The target was a restriction endonuclease type IV Mrr domain-containing protein.

Target sequence: MFPIKSVSDLEKISAAVKWQYFEKLTAFIFEENGFDAKQNVIVKDEHYKRQFDVIAKRFDATWLVECKKWKSRKQRAGAMKSAAAKHLERCALYETVAKPGRIMPLIVTLIEEEVVQHDGIFIVPVTKLNWFVNNFESFE

Starting minibinder sequence: NEEEEEEKEVEKLVKEYKKQFKEFKAQMGSSDLEFLYYLQIDYLIQEGVNKKVTLRVAQRLQAFLKEI

All structures and binding outcomes described here were computed, and none was measured experimentally.

## Position 43

Tyr43→Arg, in the binder's second helix, left predicted binding essentially unchanged. The tyrosine had hydrogen-bonded to the target's Arg76 and Trp70 backbone while resting against Leu110 and Ile111. Arginine kept only the Leu110 contact, suggesting that those hydrogen bonds were dispensable or that new contacts elsewhere compensated. The starting design remained the parent.

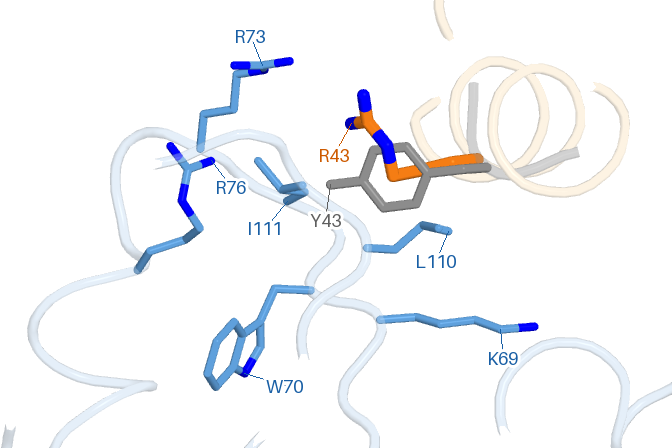
Tyr43→Arg near target Trp70, Arg76, Leu110 and Ile111, with the old side chain gray, the new one orange and target residues blue. Throughout, dashed lines are the polar contacts of just the one model drawn; the text counts only contacts that most of the models share.

## Positions 41 and 42

Ile41→Trp with Asp42→Tyr, both in the second helix, greatly reduced predicted binding. Ile41 had lain against target Ile13, while Asp42 had hydrogen-bonded to Ser14, touched Val17 and formed a salt bridge with Lys69. The variant could not be placed reliably, perhaps because the aromatic rings crowded this closely fitted surface.

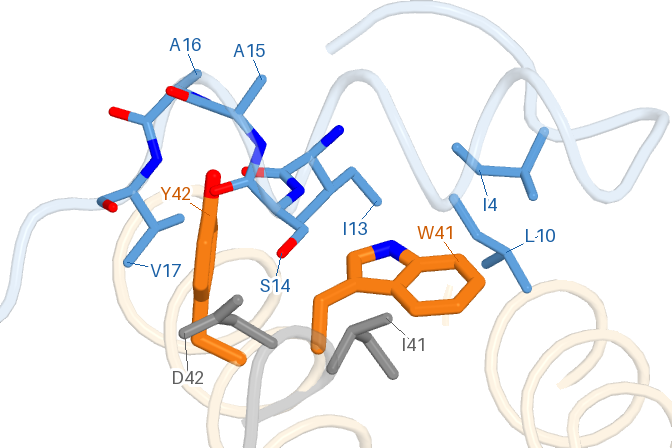
Ile41→Trp and Asp42→Tyr overlaid on the parent's pose, near target Ile13, Ser14 and Val17.

## Positions 9 and 42

Predicted binding fell sharply with Glu9→Ile and Asp42→Glu. Position 9, in the first helix, gave up only a marginal contact with target Arg73. Glu42 still touched Ser14 but lacked aspartate's hydrogen bond and its salt bridge to Lys69, and the binder's Gln46 also lost its bond to Ser14. Side-chain length may therefore matter at 42, although this substitution was not isolated.

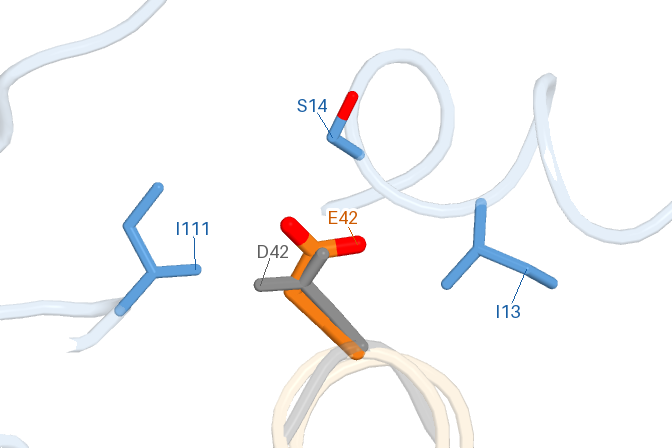
Asp42→Glu near target Ile13, Ser14 and Ile111, with the parent overlaid on the new pose.

## Positions 24 and 55

Combining Phe24→Ala in the first helix with Leu55→Asn in the third caused a large reduction in predicted binding. The original residues had touched target Thr127 and Ser6, respectively. Neither replacement held a contact and the binder shifted, plausibly because hydrophobic support had been removed at both ends of the interface.

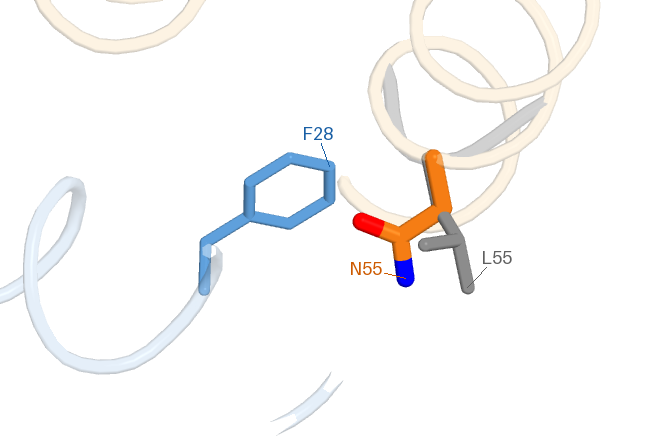
Leu55→Asn and target Phe28, with the parent overlaid on the new pose.

## Positions 40 and 43

Gln40→Ile together with Tyr43→Phe improved predicted binding. Position 40, in the second helix, had no persistent target contact before or after. Phe43 lost tyrosine's hydrogen bonds but stayed against the target's Leu110 and Ile111 and also lay along Lys69, Trp70 and Lys71. A nonpolar ring may suit this patch, or isoleucine may have stabilized the binder itself. Both substitutions were carried into the new parent.

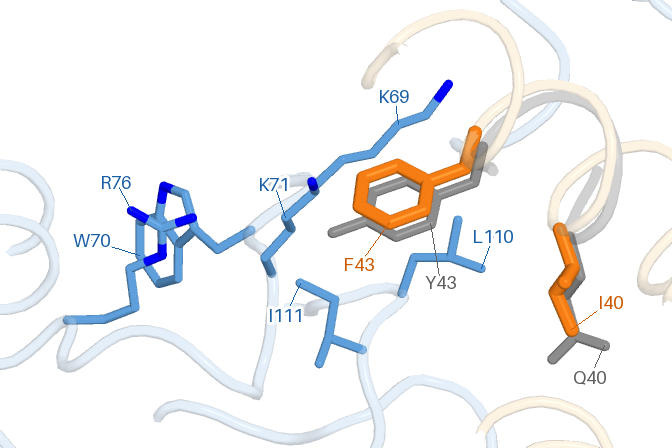
Gln40→Ile and Tyr43→Phe, with target Lys69, Trp70, Lys71, Leu110 and Ile111.

## Position 47

With Glu47→Lys, in the second helix, predicted binding was greatly reduced. The glutamate had rested against target Lys71, whereas the lysine found no lasting partner. Repulsion from this basic target loop was a likely cause.

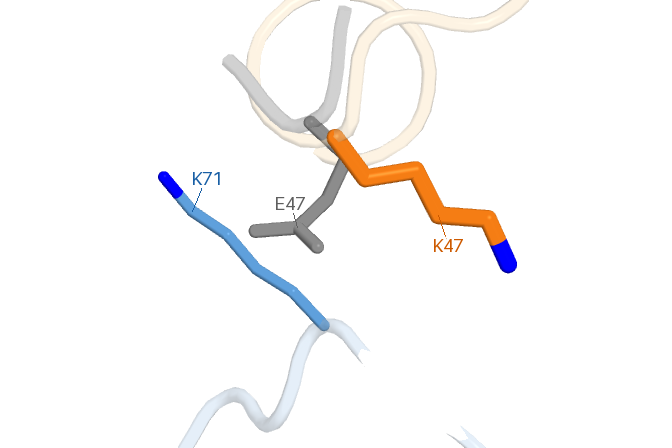
Glu47→Lys beside target Lys71.

## Positions 23 and 58

Glu23→Arg in the first helix and Ala58→Glu in the third together reduced predicted binding severely. Glu23 had touched target Lys128, close to the like-charged Glu112, and Ala58 had grazed Ile4 and Leu10. No dependable binding arrangement emerged. Arginine may have been repelled by Lys128, or glutamate may have fitted poorly beside the hydrophobic residues.

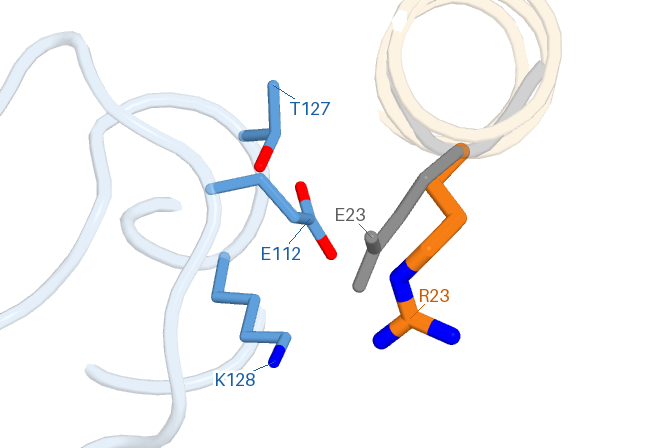
Glu23→Arg overlaid on the parent's pose, near target Glu112, Thr127 and Lys128.

## Position 35

Predicted binding improved with Phe35→Lys, early in the second helix. Like phenylalanine, lysine lay against target Tyr21 and Leu25, presumably through its hydrocarbon stem. The binder's Tyr38 gained a contact with target Ala16, but other contacts were lost, leaving the improvement without a clear explanation. This variant became the parent.

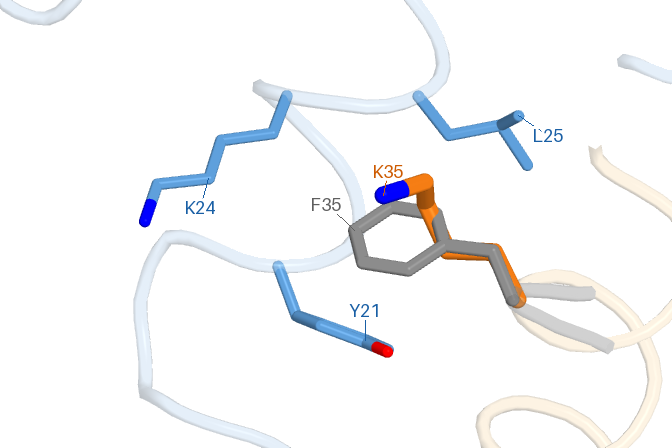
Phe35→Lys near target Tyr21, Lys24 and Leu25.

## Position 35, isoleucine

Lys35→Ile reduced predicted binding. Isoleucine scarcely reached target Tyr21 and lost Leu25, and the binder's Tyr38 no longer touched target Ala16. A short, branched side chain apparently fitted this surface poorly despite being hydrophobic, and lysine was retained.

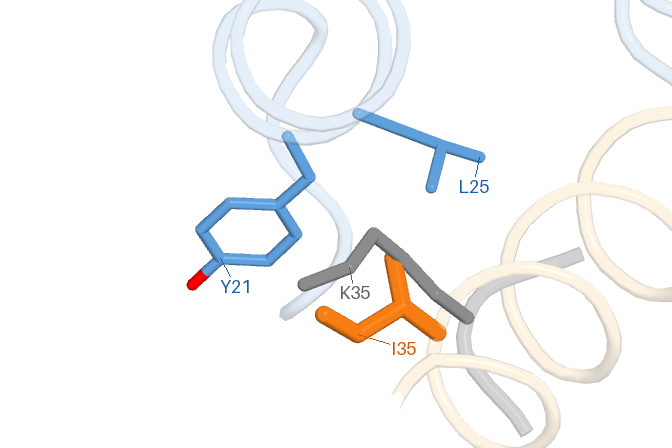
Lys35→Ile near target Tyr21 and Leu25.

## Position 55

Leu55→Phe, in the third helix, lowered predicted binding. Leucine had touched target Ser6 and Leu10, whereas the ring spread along Ile4, Lys5, Ser6 and Val7 and left Leu10. The broader contact did not help, possibly because the compact leucine fitted better against the target helix.

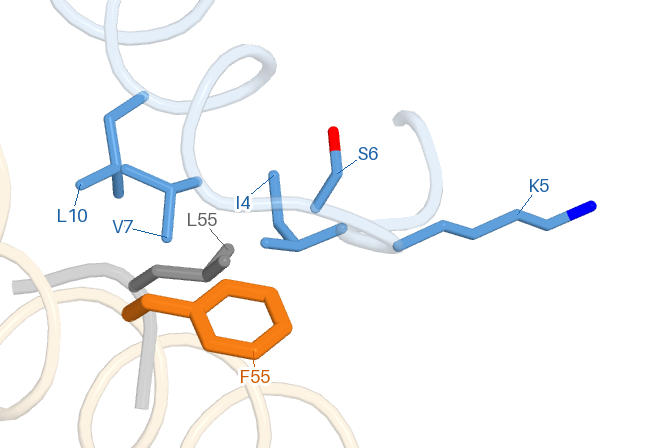
Leu55→Phe beside target Ile4, Lys5, Ser6, Val7 and Leu10.

## Positions 62 and 65

A large reduction in predicted binding followed Gln62→Arg with Leu65→Ala, both in the third helix. Gln62 had hydrogen-bonded to the backbone of target Phe2 and Ile4, and both binder residues had touched Met1. The variant's placement was uncertain. Arginine cannot reproduce an amide's paired donor and acceptor, and alanine offers little hydrophobic surface, so either could have loosened the hold on the target's N-terminus.

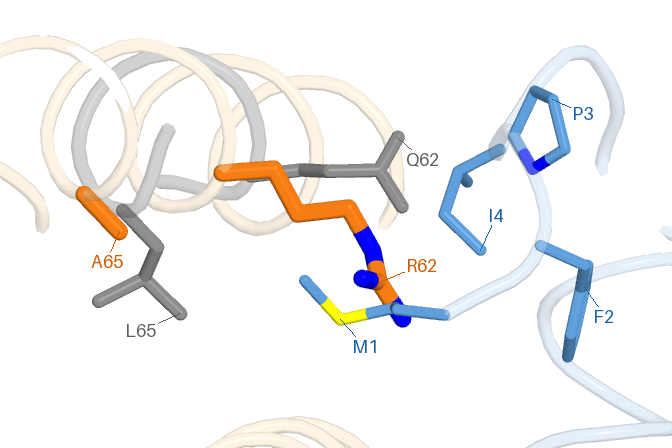
Gln62→Arg and Leu65→Ala overlaid on the parent's pose, near target Met1, Phe2, Pro3 and Ile4.

## Position 37

Predicted binding was reduced by Tyr37→Phe, in the second helix. The ring kept its contact with target Met1 and added Ile4, while the binder's Glu23 and Lys35 lost contacts with target Thr127 and Leu25, respectively. The local contacts did not explain why removing the hydroxyl was unfavorable.

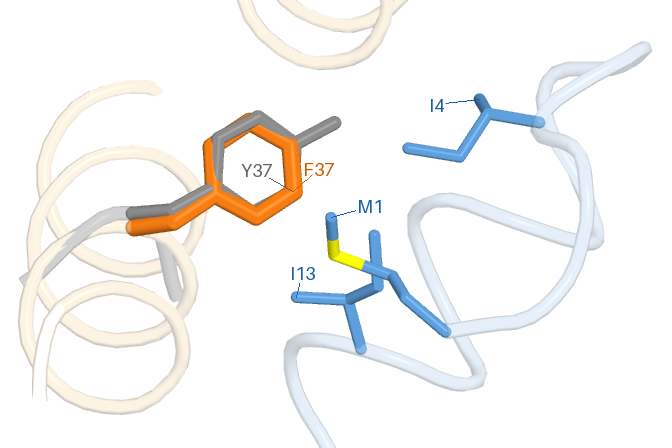
Tyr37→Phe near target Met1, Ile4 and Ile13.

## Positions 23 and 51

Glu23→Leu with Lys51→Glu, the latter in the third helix, reduced predicted binding. Leu23 kept the contact with target Thr127 and removed the like-charge pairing with Glu112, but lost Lys128. Position 51 touched target Val7 with either charge. Losing the acid near Lys128 may have been costly, though the charge reversal at 51 could also have contributed.

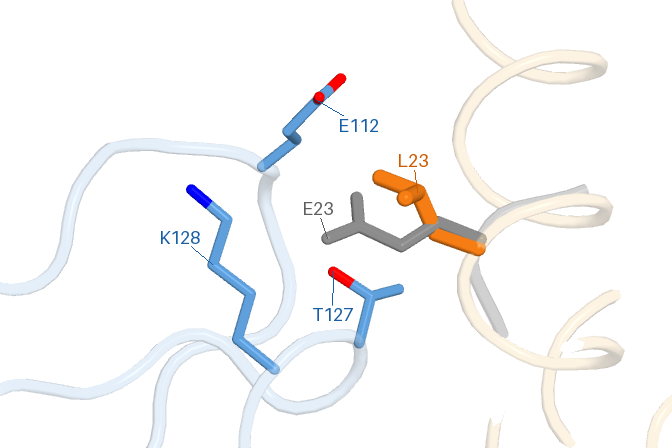
Glu23→Leu near target Glu112, Thr127 and Lys128.

## Positions 13 and 28

Pairing Leu13→Gln with Met28→Arg, both in the first helix, gave reduced predicted binding. Position 13 lost a faint contact with target Arg73. Arg28 stayed against target Ile29 and turned methionine's contact with Glu32 into a salt bridge, but lost Asn130. The exposed ion pair may not have made up for poorer packing there, or for removing a leucine from the binder's helix.

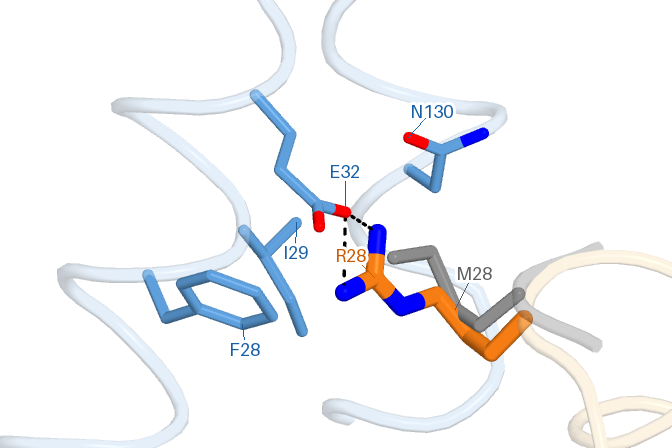
Met28→Arg near target Phe28, Ile29, Glu32 and Asn130.

## Positions 20 and 32

Gln20→Lys and Asp32→Lys together improved predicted binding. In the first helix, Gln20 had merely touched target Glu112, whereas Lys20 hydrogen-bonded to the backbone of Leu110, Ile111 and Glu112 and lay against Ile111 and Thr127. The binder's Glu23 also gained a hydrogen bond to Thr127. Position 32, in the loop after that helix, kept its contacts with target Leu25 and Phe28. An amino group meeting backbone carbonyls offered a plausible explanation, but neither lysine was tested alone. Both were carried forward.

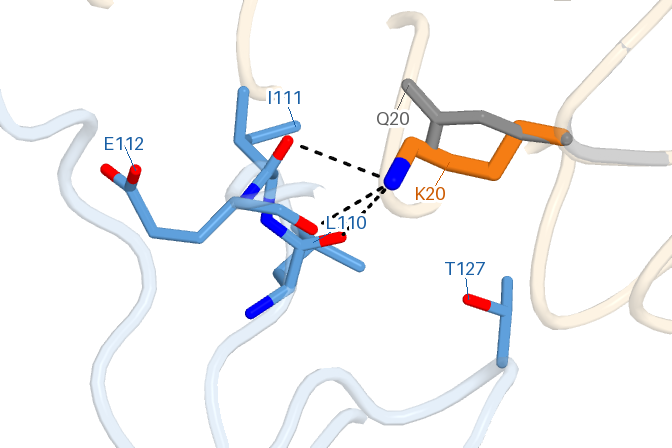
Gln20→Lys beside target Leu110, Ile111, Glu112 and Thr127.

## Positions 23 and 28

Predicted binding dropped steeply with Glu23→Asp and Met28→Tyr. In this parent, Glu23 bonded to target Thr127 and formed a salt bridge with Lys128, but the shorter aspartate held neither. Tyr28 gained a hydrogen bond to the backbone of target Asn130 while losing methionine's contacts with Phe28 and Glu32. Insufficient reach at 23 and a rigid ring at 28 were both possible causes.

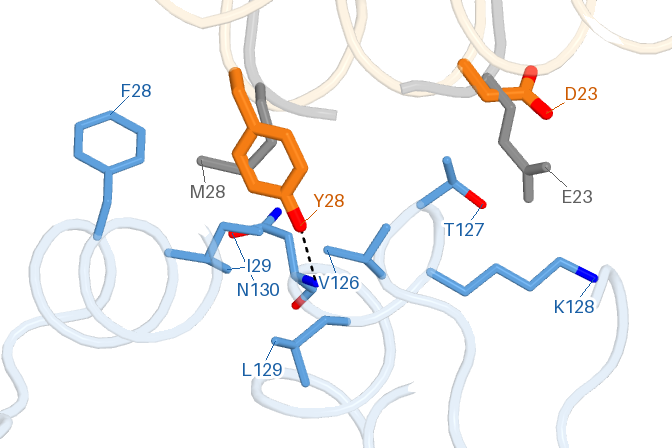
Glu23→Asp and Met28→Tyr near target Phe28, Ile29, Thr127, Lys128 and Asn130.

## Positions 24 and 35

Phe24→Leu with Lys35→Phe left predicted binding about the same. Phe24 had contacted target Leu25, Ile29 and Thr127, while leucine only brushed Thr127. Phe35 extended the contact with target Tyr21 to Lys24 and Leu25. Since phenylalanine had earlier fared worse than lysine at 35, this could not safely be read as a gain offsetting a loss. The parent was kept.

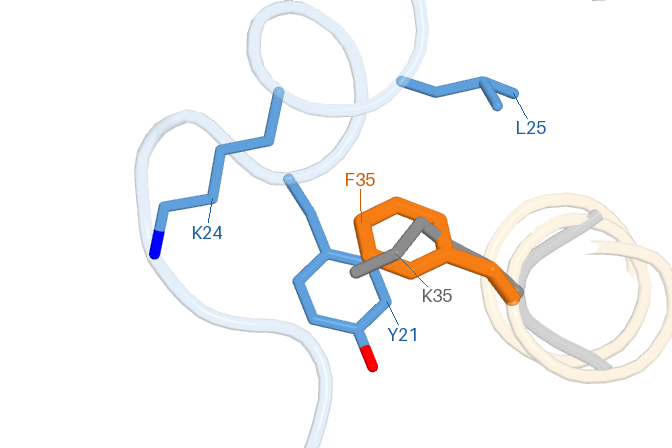
Lys35→Phe near target Tyr21, Lys24 and Leu25.

## Position 35, glutamate

Lys35→Glu made no appreciable difference to predicted binding. Both side chains rested against target Tyr21, suggesting that positive charge was not required and that a flexible stem with a polar tip sufficed. Lysine stayed in place.

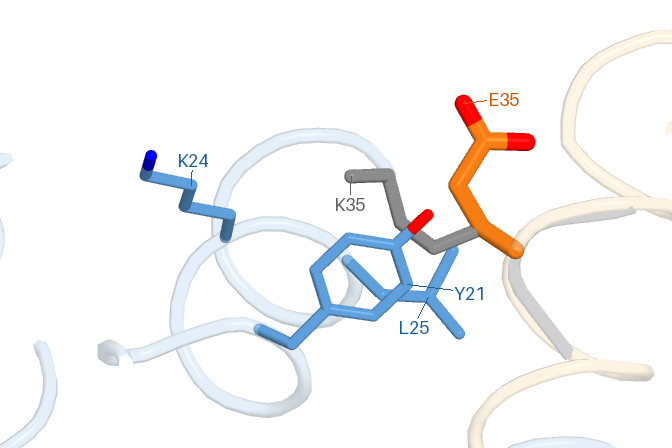
Lys35→Glu near target Tyr21, Lys24 and Leu25.

## What the predictions favored

The best design carried Gln20→Lys, Asp32→Lys, Phe35→Lys, Gln40→Ile and Tyr43→Phe. Its predicted binding was greatly improved over the start, and its interface was modelled with confidence.

Final sequence: NEEEEEEKEVEKLVKEYKKKFKEFKAQMGSSKLEKLYYLIIDFLIQEGVNKKVTLRVAQRLQAFLKEI

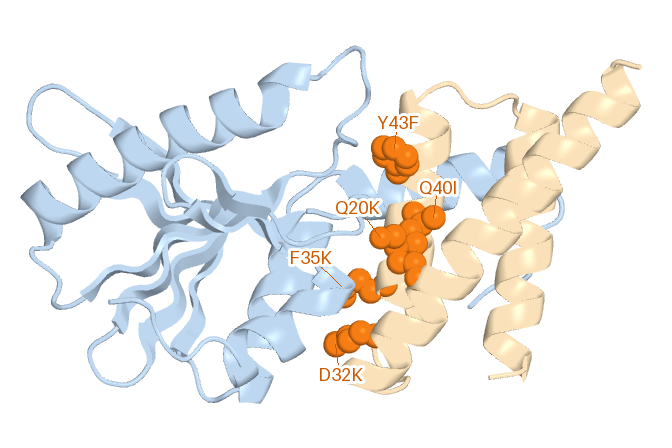
The final complex, with the target pale blue, the binder pale orange and side chains differing from the start as orange spheres.

The predictions favored a binder that combined nonpolar packing with polar groups of the right reach, although paired substitutions left many individual preferences tentative. In the first helix, this meant Lys20 at the target's Leu110–Glu112 backbone, Glu23 at Thr127 and Lys128, and hydrophobic residues at 24 and 28 near Ile29. In the second, it meant a flexible, polar-tipped residue at 35 against target Tyr21, tyrosine at 37 beside Met1, the short Asp42 at Ser14 and a nonpolar ring at 43 by Ile111. The binder's Tyr38, Leu39 and Ile41 covered the hydrophobic surface around target Ile13, Val17 and Phe22. In the third helix, the predictions favored leucine at 55, with Gln59 and Gln62 bonding to the target's N-terminal backbone.

The clearest things to avoid were lysine at binder position 47, isoleucine at 35 and phenylalanine at 37 or 55. Variants that replaced Glu23, Met28, Asp42 or Gln62 also had reduced predicted binding, and neither broader contact nor a new salt bridge guaranteed an improvement.